Client: The target is antitoxin HicB from Frondihabitans: MPSLTYDVTVSRDGSAWLLEIAPIGGVAEARWLGEAEDVARAFVADFEGVDPEDVDIDLTVEFPGTVGEQLDIAERAHATAEQALDDEWNALTNAARELDRATVTRRDIGEILGLPVQRVRRLLRGAPRERRTSEQADDSEG

The starting antibody Fv, numbered sequentially along each chain, is: VH: EVQLVQSGAEVKKPGSSVKVSCKASGYLFRLYRMHWVRQAPGQSLEWIGYISPLSGYKDYNQKFKNRATLTVDNPTNTAYMELSSLRSEDTAFYYCVNGNRRSYYWGQGTLVTVSS VL: DIQLTQSPSTLSASVGDRVTITCRASESIDYYDYDYITWFQQKPGKAPKLLMYATSNLASGVPSRFSGSGSGTEFTLTISSLQPDDFATYYCQQKYKTPYSFGQGTKVEVK

Co-folded model of the target and the binder:
């Protein structure tokens, strides 16, 4: 049995996700976007009479209206915000280092920068900006 | 505008490992496969594998399956390729490739040099 | 595994020439008439860039002087009137079966 890559286009159709499966021309539905790949894989495996683990599914999601554009805008805005926070941290680091070279005490550096001494120590070590911990990437490896 | 920004060049000794990062922006990172492809200097392109950030599915070229590890960090829109047990023939540019079948954007490439 | 062989490996041409690059597959790449061939353009020191997908469709922003065709085991990329920007190396890729594979490349250079 051939092991083909099946390109699947996922789009919104009423209250479900429509899955259009090339090259076989099959159509399936998923209730949740997260299950779309598994639904497509099962459909193809049944159609071809093969083990689902031998099926390769490549999804492309087509969002309705301007949803894709709005998500792109949000992503760019988030990246800009993260860059601005990094720029602030880098500027504070440079200022702290100049004050330290001028023999200003770490206590006074902290008062000048508005930071507790522990944060001043991090800046002087060259530590990167601490970020808010987000959920880890899904680690479901096949 | 889609951008894939990779980590800098690496010089490695035989038998060691390398981990190349690829930070994505300008598209919905979670929804599309990330492919990894390498190109030895003056040679053709060789597909290493892909990872789907959405489903966690991975597939590897069998040539690399025991040495390559593909991972993603969805919160930072970053993909990683780790290659272990490096040999001189692993010297190449390593590319991450965002793959919608109609748009395929490439990272700038990361030169990995394995010197014996 | 599917091997792709491009011909010629190197092609010398002048601006205005019609250029044809062939990509041959070691087995048929034609399943339910679905298109599996992608073409990339690579300039020295740069990453490859998508040129054509699904055998005959131009990627966004690619000039109409590029065209592609083919089926089965033989696929072609044609540049109807070569321009200065078109001197580069061209690769075909198949997405029919894993592992995906690339042709060895065709370098189009100034005559």
């Amino acid at each position: 049995m051939p092991s083909l890559t099946y390109d699947v286009t996922v789009s919104r159709d009423g209250s479900a996700w429509l899955l259009e499966i090339a090259p076989i021309g099959g159509v399936a539905e998923a209730r949740w976007l997260g299950e779309a790949e598994d639904v497509a894989r099962a459909f193809v495996a049944d159609f071809e009479g093969v083990d689902p683990e031998d099926v390769d599914i490549d999804l492309t999601v087509e969002f309705p209206g301007t949803v894709g554009e709005q998500l792109d805008i949000a992503e760019r805005a988030h990246a800009t915000a993260e860059q601005a926070l990094d720029d602030e941290w880098n500027a504070l680091t440079n200022a702290a280092r100049e004050l330290d070279r001028a023999t200003v005490t770490r206590r006074d550096i902290g008062e000048i920068l508005g930071l507790p001494v522990q944060r001043v120590r991090r800046l002087l070590r060259g530590a990167p900006r601490e970020r808010r911990t987000s959920e880890q990437a899904d680690d479901s490896e096949g | 505008e889609v951008q894939l920004v990779q980590s800098g060049a690496e010089v490695k000794k035989p038998g060691s490992s390398v981990k190349v990062s690829c930070k994505a922006s300008g598209y919905l990172f979670r929804l599309y496969r990330m492919h990894w492809v390498r190109q030895a200097p003056g040679q053709s392109l060789e597909w290493i594998g892909y990872i789907s950030p959405l489903s966690g599915y991975k597939d590897y070229n069998q040539k690399f399956k025991n040495r390559a590890t593909l991972t993603v960090d969805n919160p930072t829109n970053t993909a990683y390729m780790e290659l272990s047990s490096l040999r001189s023939e692993d010297t190449a540019f390593y590319y991450c490739v965002n793959g919608n079948r109609r748009s395929y954007y490439w990272g700038q490439g990361t030169l990995v040099t394995v010197s014996s | 595994d599917i091997q792709l062989t491009q011909s010629p490996s190197t092609l010398s041409a002048s601006v205005g020439d019609r250029v044809t690059i062939t990509c041959r597959a070691s087995e048929s790449i034609d399943y339910y008439d679905y298109d599996y061939i992608t073409w990339f353009q690579q300039k020295p020191g740069k990453a490859p860039k998508l040129l054509m997908y699904a055998t005959s469709n131009l990627a966004s922003g690619v000039p109409s002087r590029f065209s592609g065709s083919g089926s089965g085991t033989e696929f072609t990329l044609t540049i109807s009137s070569l321009q200065p920007d078109d001197f580069a190396t061209y690769y075909c890729q198949q997405k029919y079966k894993t592992p995906y594979s690339f042709g060895q490349g065709t370098k189009v250079e100034v005559k």

Consultant: All structures and outcomes here are model predictions, untested by experiment.

Client: How does heavy-chain Y32R with light-chain D33N/Y34I fare?

Consultant: Predicted binding is essentially unchanged, so the start remains the incumbent. Light-chain Y34 hydrogen-bonds to target D7 and rests against A22 and P23, whereas isoleucine only grazes P23. Neither other new residue makes lasting contact. The contacts don't explain why losing the tyrosine is tolerated.

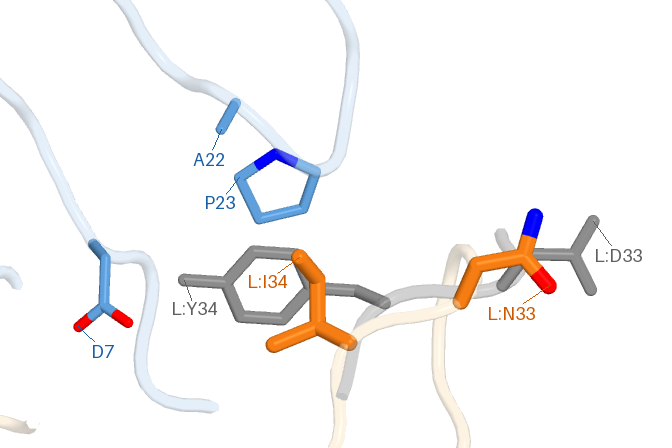
Light-chain D33N/Y34I, with old side chains gray, new ones orange, and target D7, A22 and P23 blue. Each close-up shows one of several predicted models, with close polar atoms joined by dashes; the discussion ignores those that don't recur across predictions.

Client: What about heavy-chain R33M with light-chain Y31L?

Consultant: This candidate is far less likely to bind, by the model, which cannot place it reliably. In the incumbent, heavy-chain R33 forms salt bridges with target D56 and D58, and light-chain Y31 hydrogen-bonds to target E48. The nonpolar replacements can do neither, so either loss could be responsible.

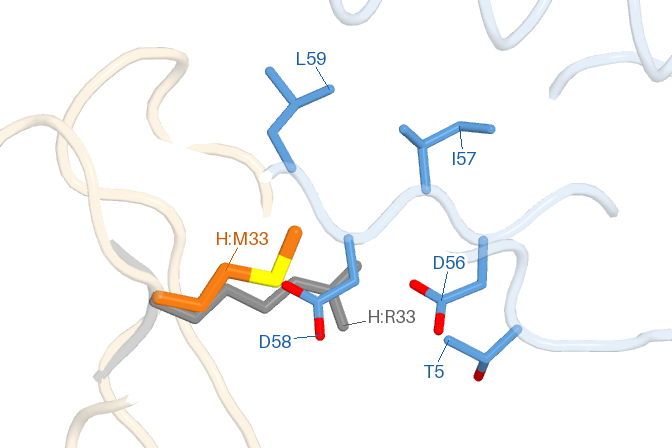
Heavy-chain R33M overlaid on the incumbent's pose, near target D56, I57 and D58.

Client: And heavy-chain Y57R with light-chain Y34L?

Consultant: It comes out level in the prediction and is not kept. Heavy-chain R57 gains a salt bridge to target E37 but sits beside the positive target R41, to which the tyrosine hydrogen-bonds. Attraction and repulsion may cancel. Light-chain L34 keeps contact with target P23 while losing D7 and A22.

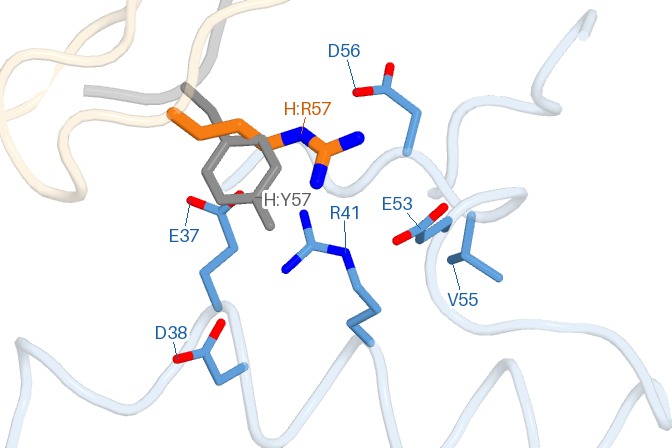
Heavy-chain Y57R near target E37, D38 and R41.

Client: What does heavy-chain P53L with light-chain D33N do?

Consultant: Predicted binding is improved, making this the incumbent. Neither position has lasting target contact, before or after. Elsewhere, heavy-chain Y27 settles against target A74 and E75, and heavy-chain E1 gains a backbone hydrogen bond to E75 as heavy-chain N77 loses its bond there. Replacing a rigid proline might let the loops adjust, but neither substitution is isolated.

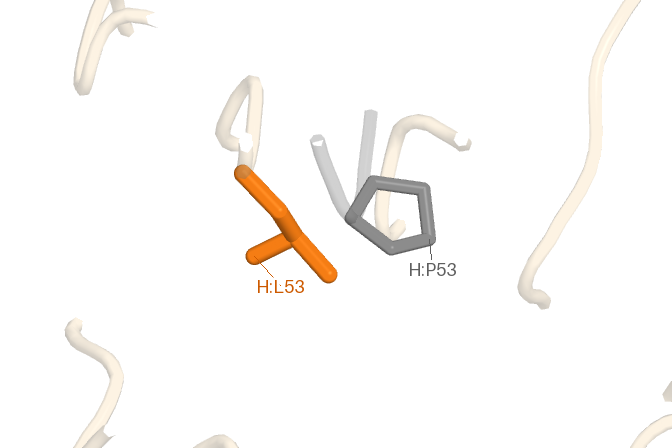
Heavy-chain P53L, with no target residue near enough to draw.

Client: How about heavy-chain D59V/R101K/R102K on top of that?

Consultant: It is predicted to bind more tightly, and all three carry forward. Valine removes a negative charge beside target D56. In CDR-H3, K101 keeps the salt bridge to target D7 but loses a backbone hydrogen bond to D58, while K102 gives up the bridge to target E62. Relief of repulsion is a plausible reason for the gain, though the substitutions cannot be separated.

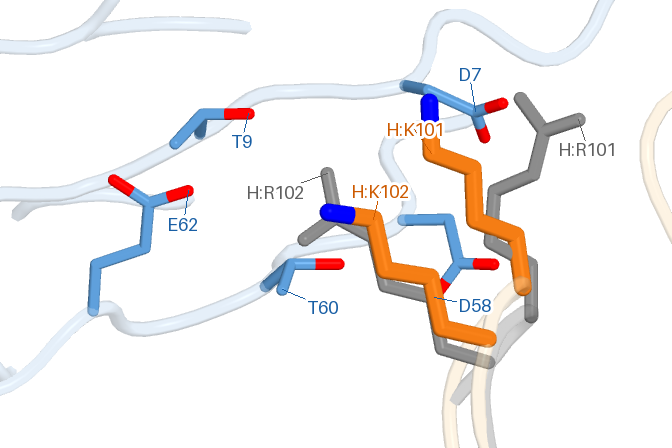
Heavy-chain R101K/R102K near target D7, D58, T60 and E62.

Client: What happens with heavy-chain S52N/Y57E?

Consultant: Predicted binding is reduced. Heavy-chain N52 preserves serine's hydrogen bond to target E37. Heavy-chain E57 pairs with target R41 but brings its negative charge near E37, and heavy-chain L31 and L54 lose some packing. With opposite charges so close together, this target patch may offer little net reward for either charge.

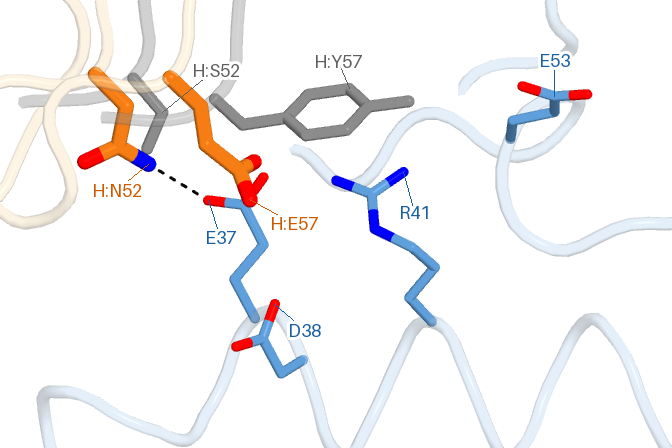
Heavy-chain S52N/Y57E near target E37, D38 and R41.

Client: And heavy-chain G26Y/K101M?

Consultant: That comes out behind in the prediction. Heavy-chain Y26 lies against target E75 and H78, where glycine hardly reaches. Heavy-chain M101 still touches target D7 but cannot form a salt bridge. The lost charge may outweigh the added packing, or the loop may need glycine's flexibility.

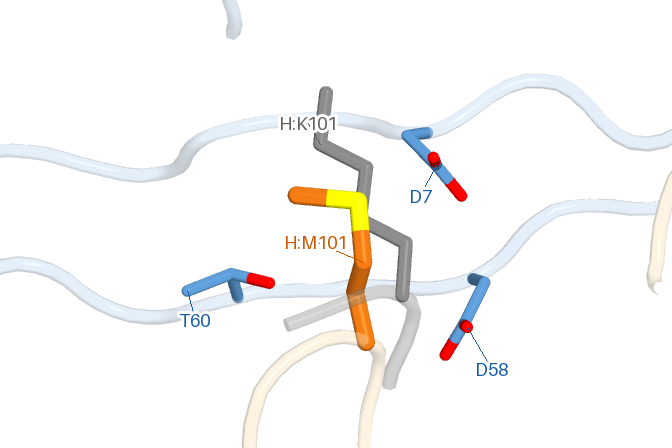
Heavy-chain K101M near target D7, D58 and T60.

Client: What about heavy-chain K101R with light-chain Y36V/K95R?

Consultant: Predicted binding is about the same, so the incumbent stays. Both arginines preserve the lysines' salt bridges, heavy-chain R101 to target D7 and light-chain R95 to target D58, suggesting that either positive side chain serves. Light-chain V36 loses tyrosine's hydrogen bond to the target T5 backbone without evident net cost.

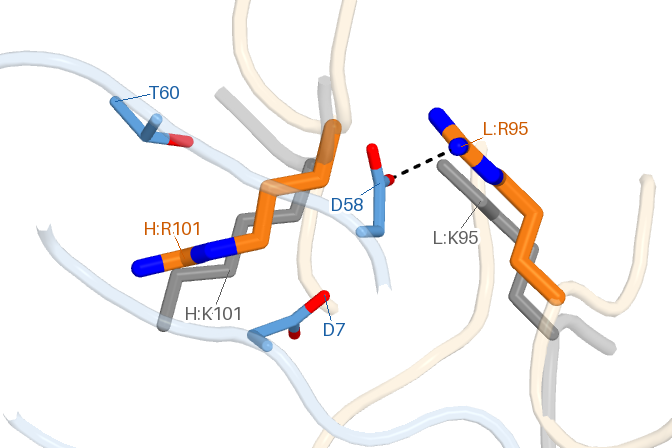
Heavy-chain K101R and light-chain K95R near target D7, D58 and T60.

Client: How does light-chain Y31E/Y34P compare?

Consultant: It roughly ties with the incumbent in the prediction and is set aside. Both positions lose steady target contact, including hydrogen bonds to Y6, E48 and D7 and packing around P23. The contacts don't account for the tie, though this part of CDR-L1 may contribute less than it appears to.

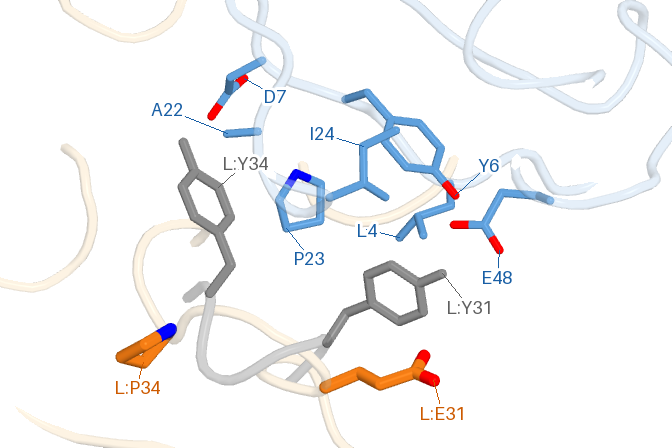
Light-chain Y31E/Y34P near target Y6, D7, P23 and E48.

Client: And heavy-chain Y32R/G99S?

Consultant: This candidate is predicted to bind better and becomes the incumbent. Heavy-chain R32 loses tyrosine's faint contact with target L59, and S99, like glycine, only brushes target D58. Hydrogen bonds to target T60 and Y6 disappear elsewhere, so the contacts leave the gain unexplained. An effect on loop shape is possible.

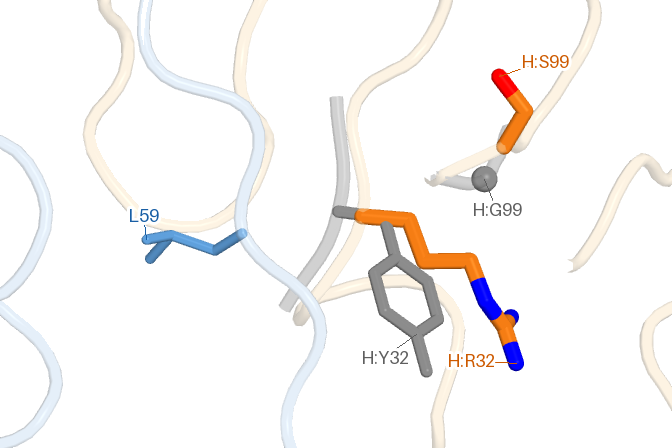
Heavy-chain Y32R/G99S near target L59.

Client: What does heavy-chain S52D with light-chain Y32F do?

Consultant: Predicted binding is sharply reduced. Heavy-chain S52 hydrogen-bonds to target E37, and aspartate replaces that bond with two neighboring negative charges. Light-chain F32 keeps the contacts with target P23 and I24 and adds F47. Repulsion at E37 therefore seems the likelier cause.

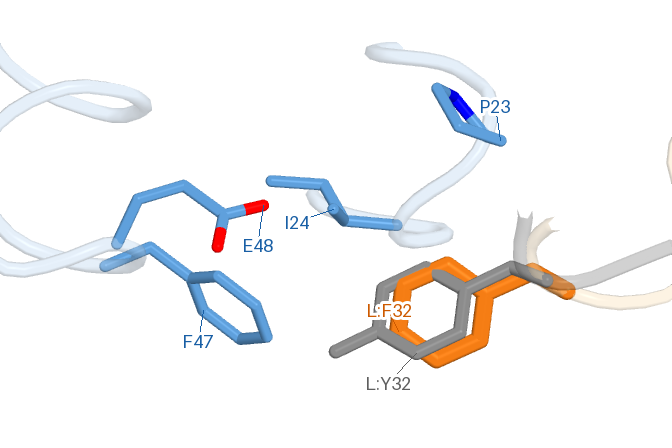
Light-chain Y32F near target P23, I24 and F47.

Client: How about heavy-chain Y27G/K101S with light-chain Y31D?

Consultant: It is predicted to bind more weakly. Heavy-chain G27 gives up the ring's packing against target A74 and E75, and heavy-chain S101 leaves target D7. Light-chain D31 merely skims target L4, losing the bond to E48. New hydrogen bonds to target D72, D58 and T60 apparently fail to compensate for the smaller side chains.

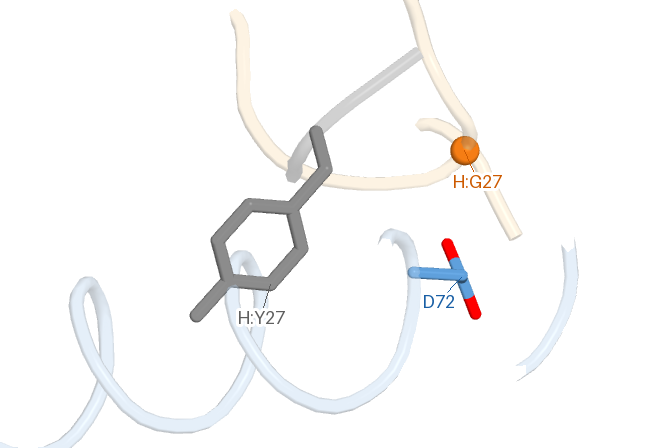
Heavy-chain Y27G near target D72, with the incumbent overlaid on the candidate's pose.

Client: And heavy-chain R33Y/Y57H?

Consultant: The model makes this one less likely to bind. Heavy-chain Y33 hydrogen-bonds to target E37 and the backbone of I57 and L59, but the salt bridges to D56 and D58 are gone. Heavy-chain H57 leans on target R41 as tyrosine does. This suggests that neutral contacts poorly replace a positive charge at the aspartate pair.

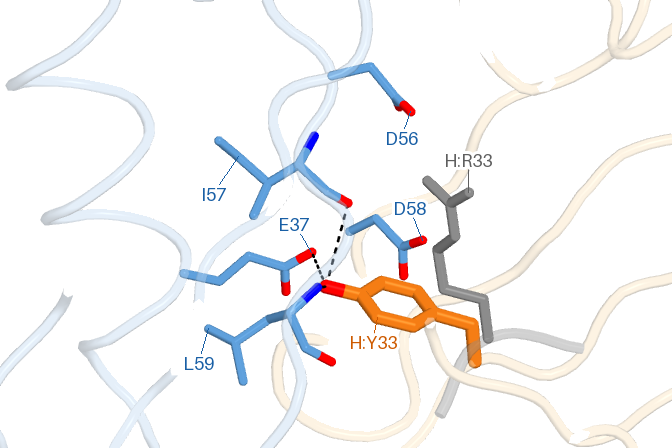
Heavy-chain R33Y near target E37, D56, I57, D58 and L59.

Client: What about heavy-chain R33K with light-chain Y96L/T98Q?

Consultant: It is predicted to bind worse. Heavy-chain K33 bridges to target D56 but not D58, whereas arginine's broad charged group spans both. Light-chain L96 and Q98 keep their backbone pairing with target T5 and S3, and Q98 adds a hydrogen bond to D56. The missing bridge is a plausible cause, though it is not isolated.

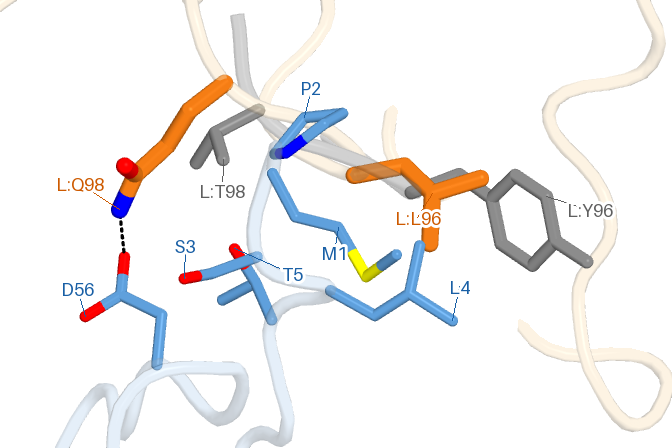
Light-chain Y96L/T98Q near target S3, L4, T5 and D56.

Client: How does heavy-chain L31F with light-chain Y32L fare?

Consultant: Predicted binding is practically unchanged, and the incumbent stays. Heavy-chain F31 keeps target V61 and F63 and reaches L33, which heavy-chain L54 lets go. Light-chain L32 covers target P23 and I24 as tyrosine does. Both nonpolar patches seem to accept aliphatic or aromatic side chains.

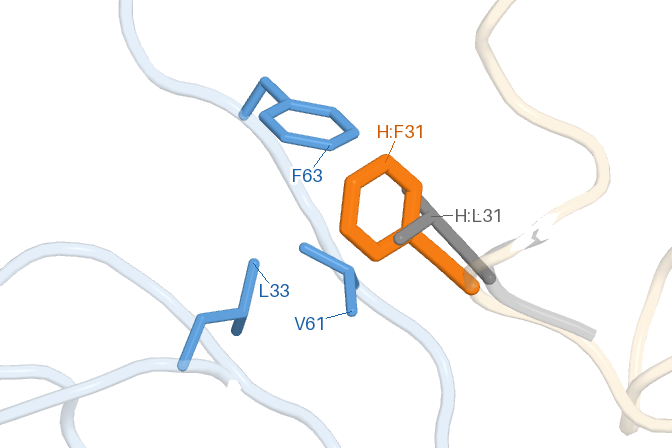
Heavy-chain L31F near target L33, V61 and F63.

Client: Which design is best overall?

Consultant: The one carrying heavy-chain Y32R/P53L/D59V/G99S/R101K/R102K and light-chain D33N. It is predicted to bind far better than the start, with moderate confidence in the interface. Its sequence is: VH: EVQLVQSGAEVKKPGSSVKVSCKASGYLFRLRRMHWVRQAPGQSLEWIGYISLLSGYKVYNQKFKNRATLTVDNPTNTAYMELSSLRSEDTAFYYCVNSNKKSYYWGQGTLVTVSS VL: DIQLTQSPSTLSASVGDRVTITCRASESIDYYNYDYITWFQQKPGKAPKLLMYATSNLASGVPSRFSGSGSGTEFTLTISSLQPDDFATYYCQQKYKTPYSFGQGTKVEVK

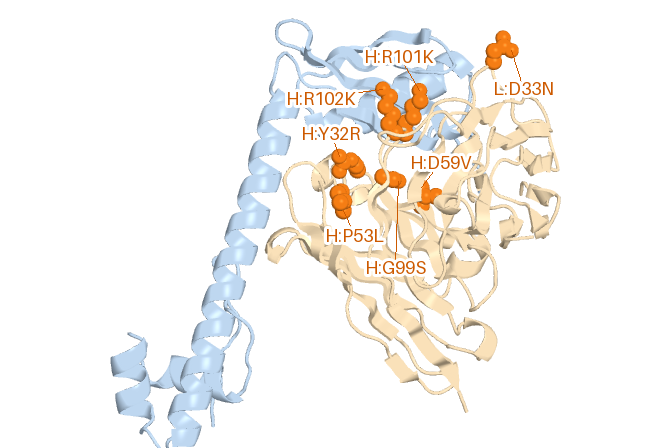
The final complex, with the target pale blue, the binder pale orange and the substituted side chains as orange spheres.

Client: So what does this target want from a binder?

Consultant: The predictions favor positive charge facing its acidic strands, although every candidate combines substitutions, so individual roles are inferred. The clearest case is arginine at heavy-chain 33, spanning target D56 and D58. Lysine or arginine suits heavy-chain 101, by target D7, and light-chain 95, by D58.

They also favor a small neutral hydrogen-bond donor at heavy-chain 52 for target E37, tyrosine at heavy-chain 27 against the target helix, and hydrophobic bulk at heavy-chain 31 and light-chain 32. Light-chain 96 and 98 hold the target's N-terminal stretch through backbone pairing, while the tyrosines at light-chain 31 and 34 appear replaceable. The predictions argue against replacing heavy-chain R33, and against acidic residues at heavy-chain 52, 57 and 59, close to target E37 and D56.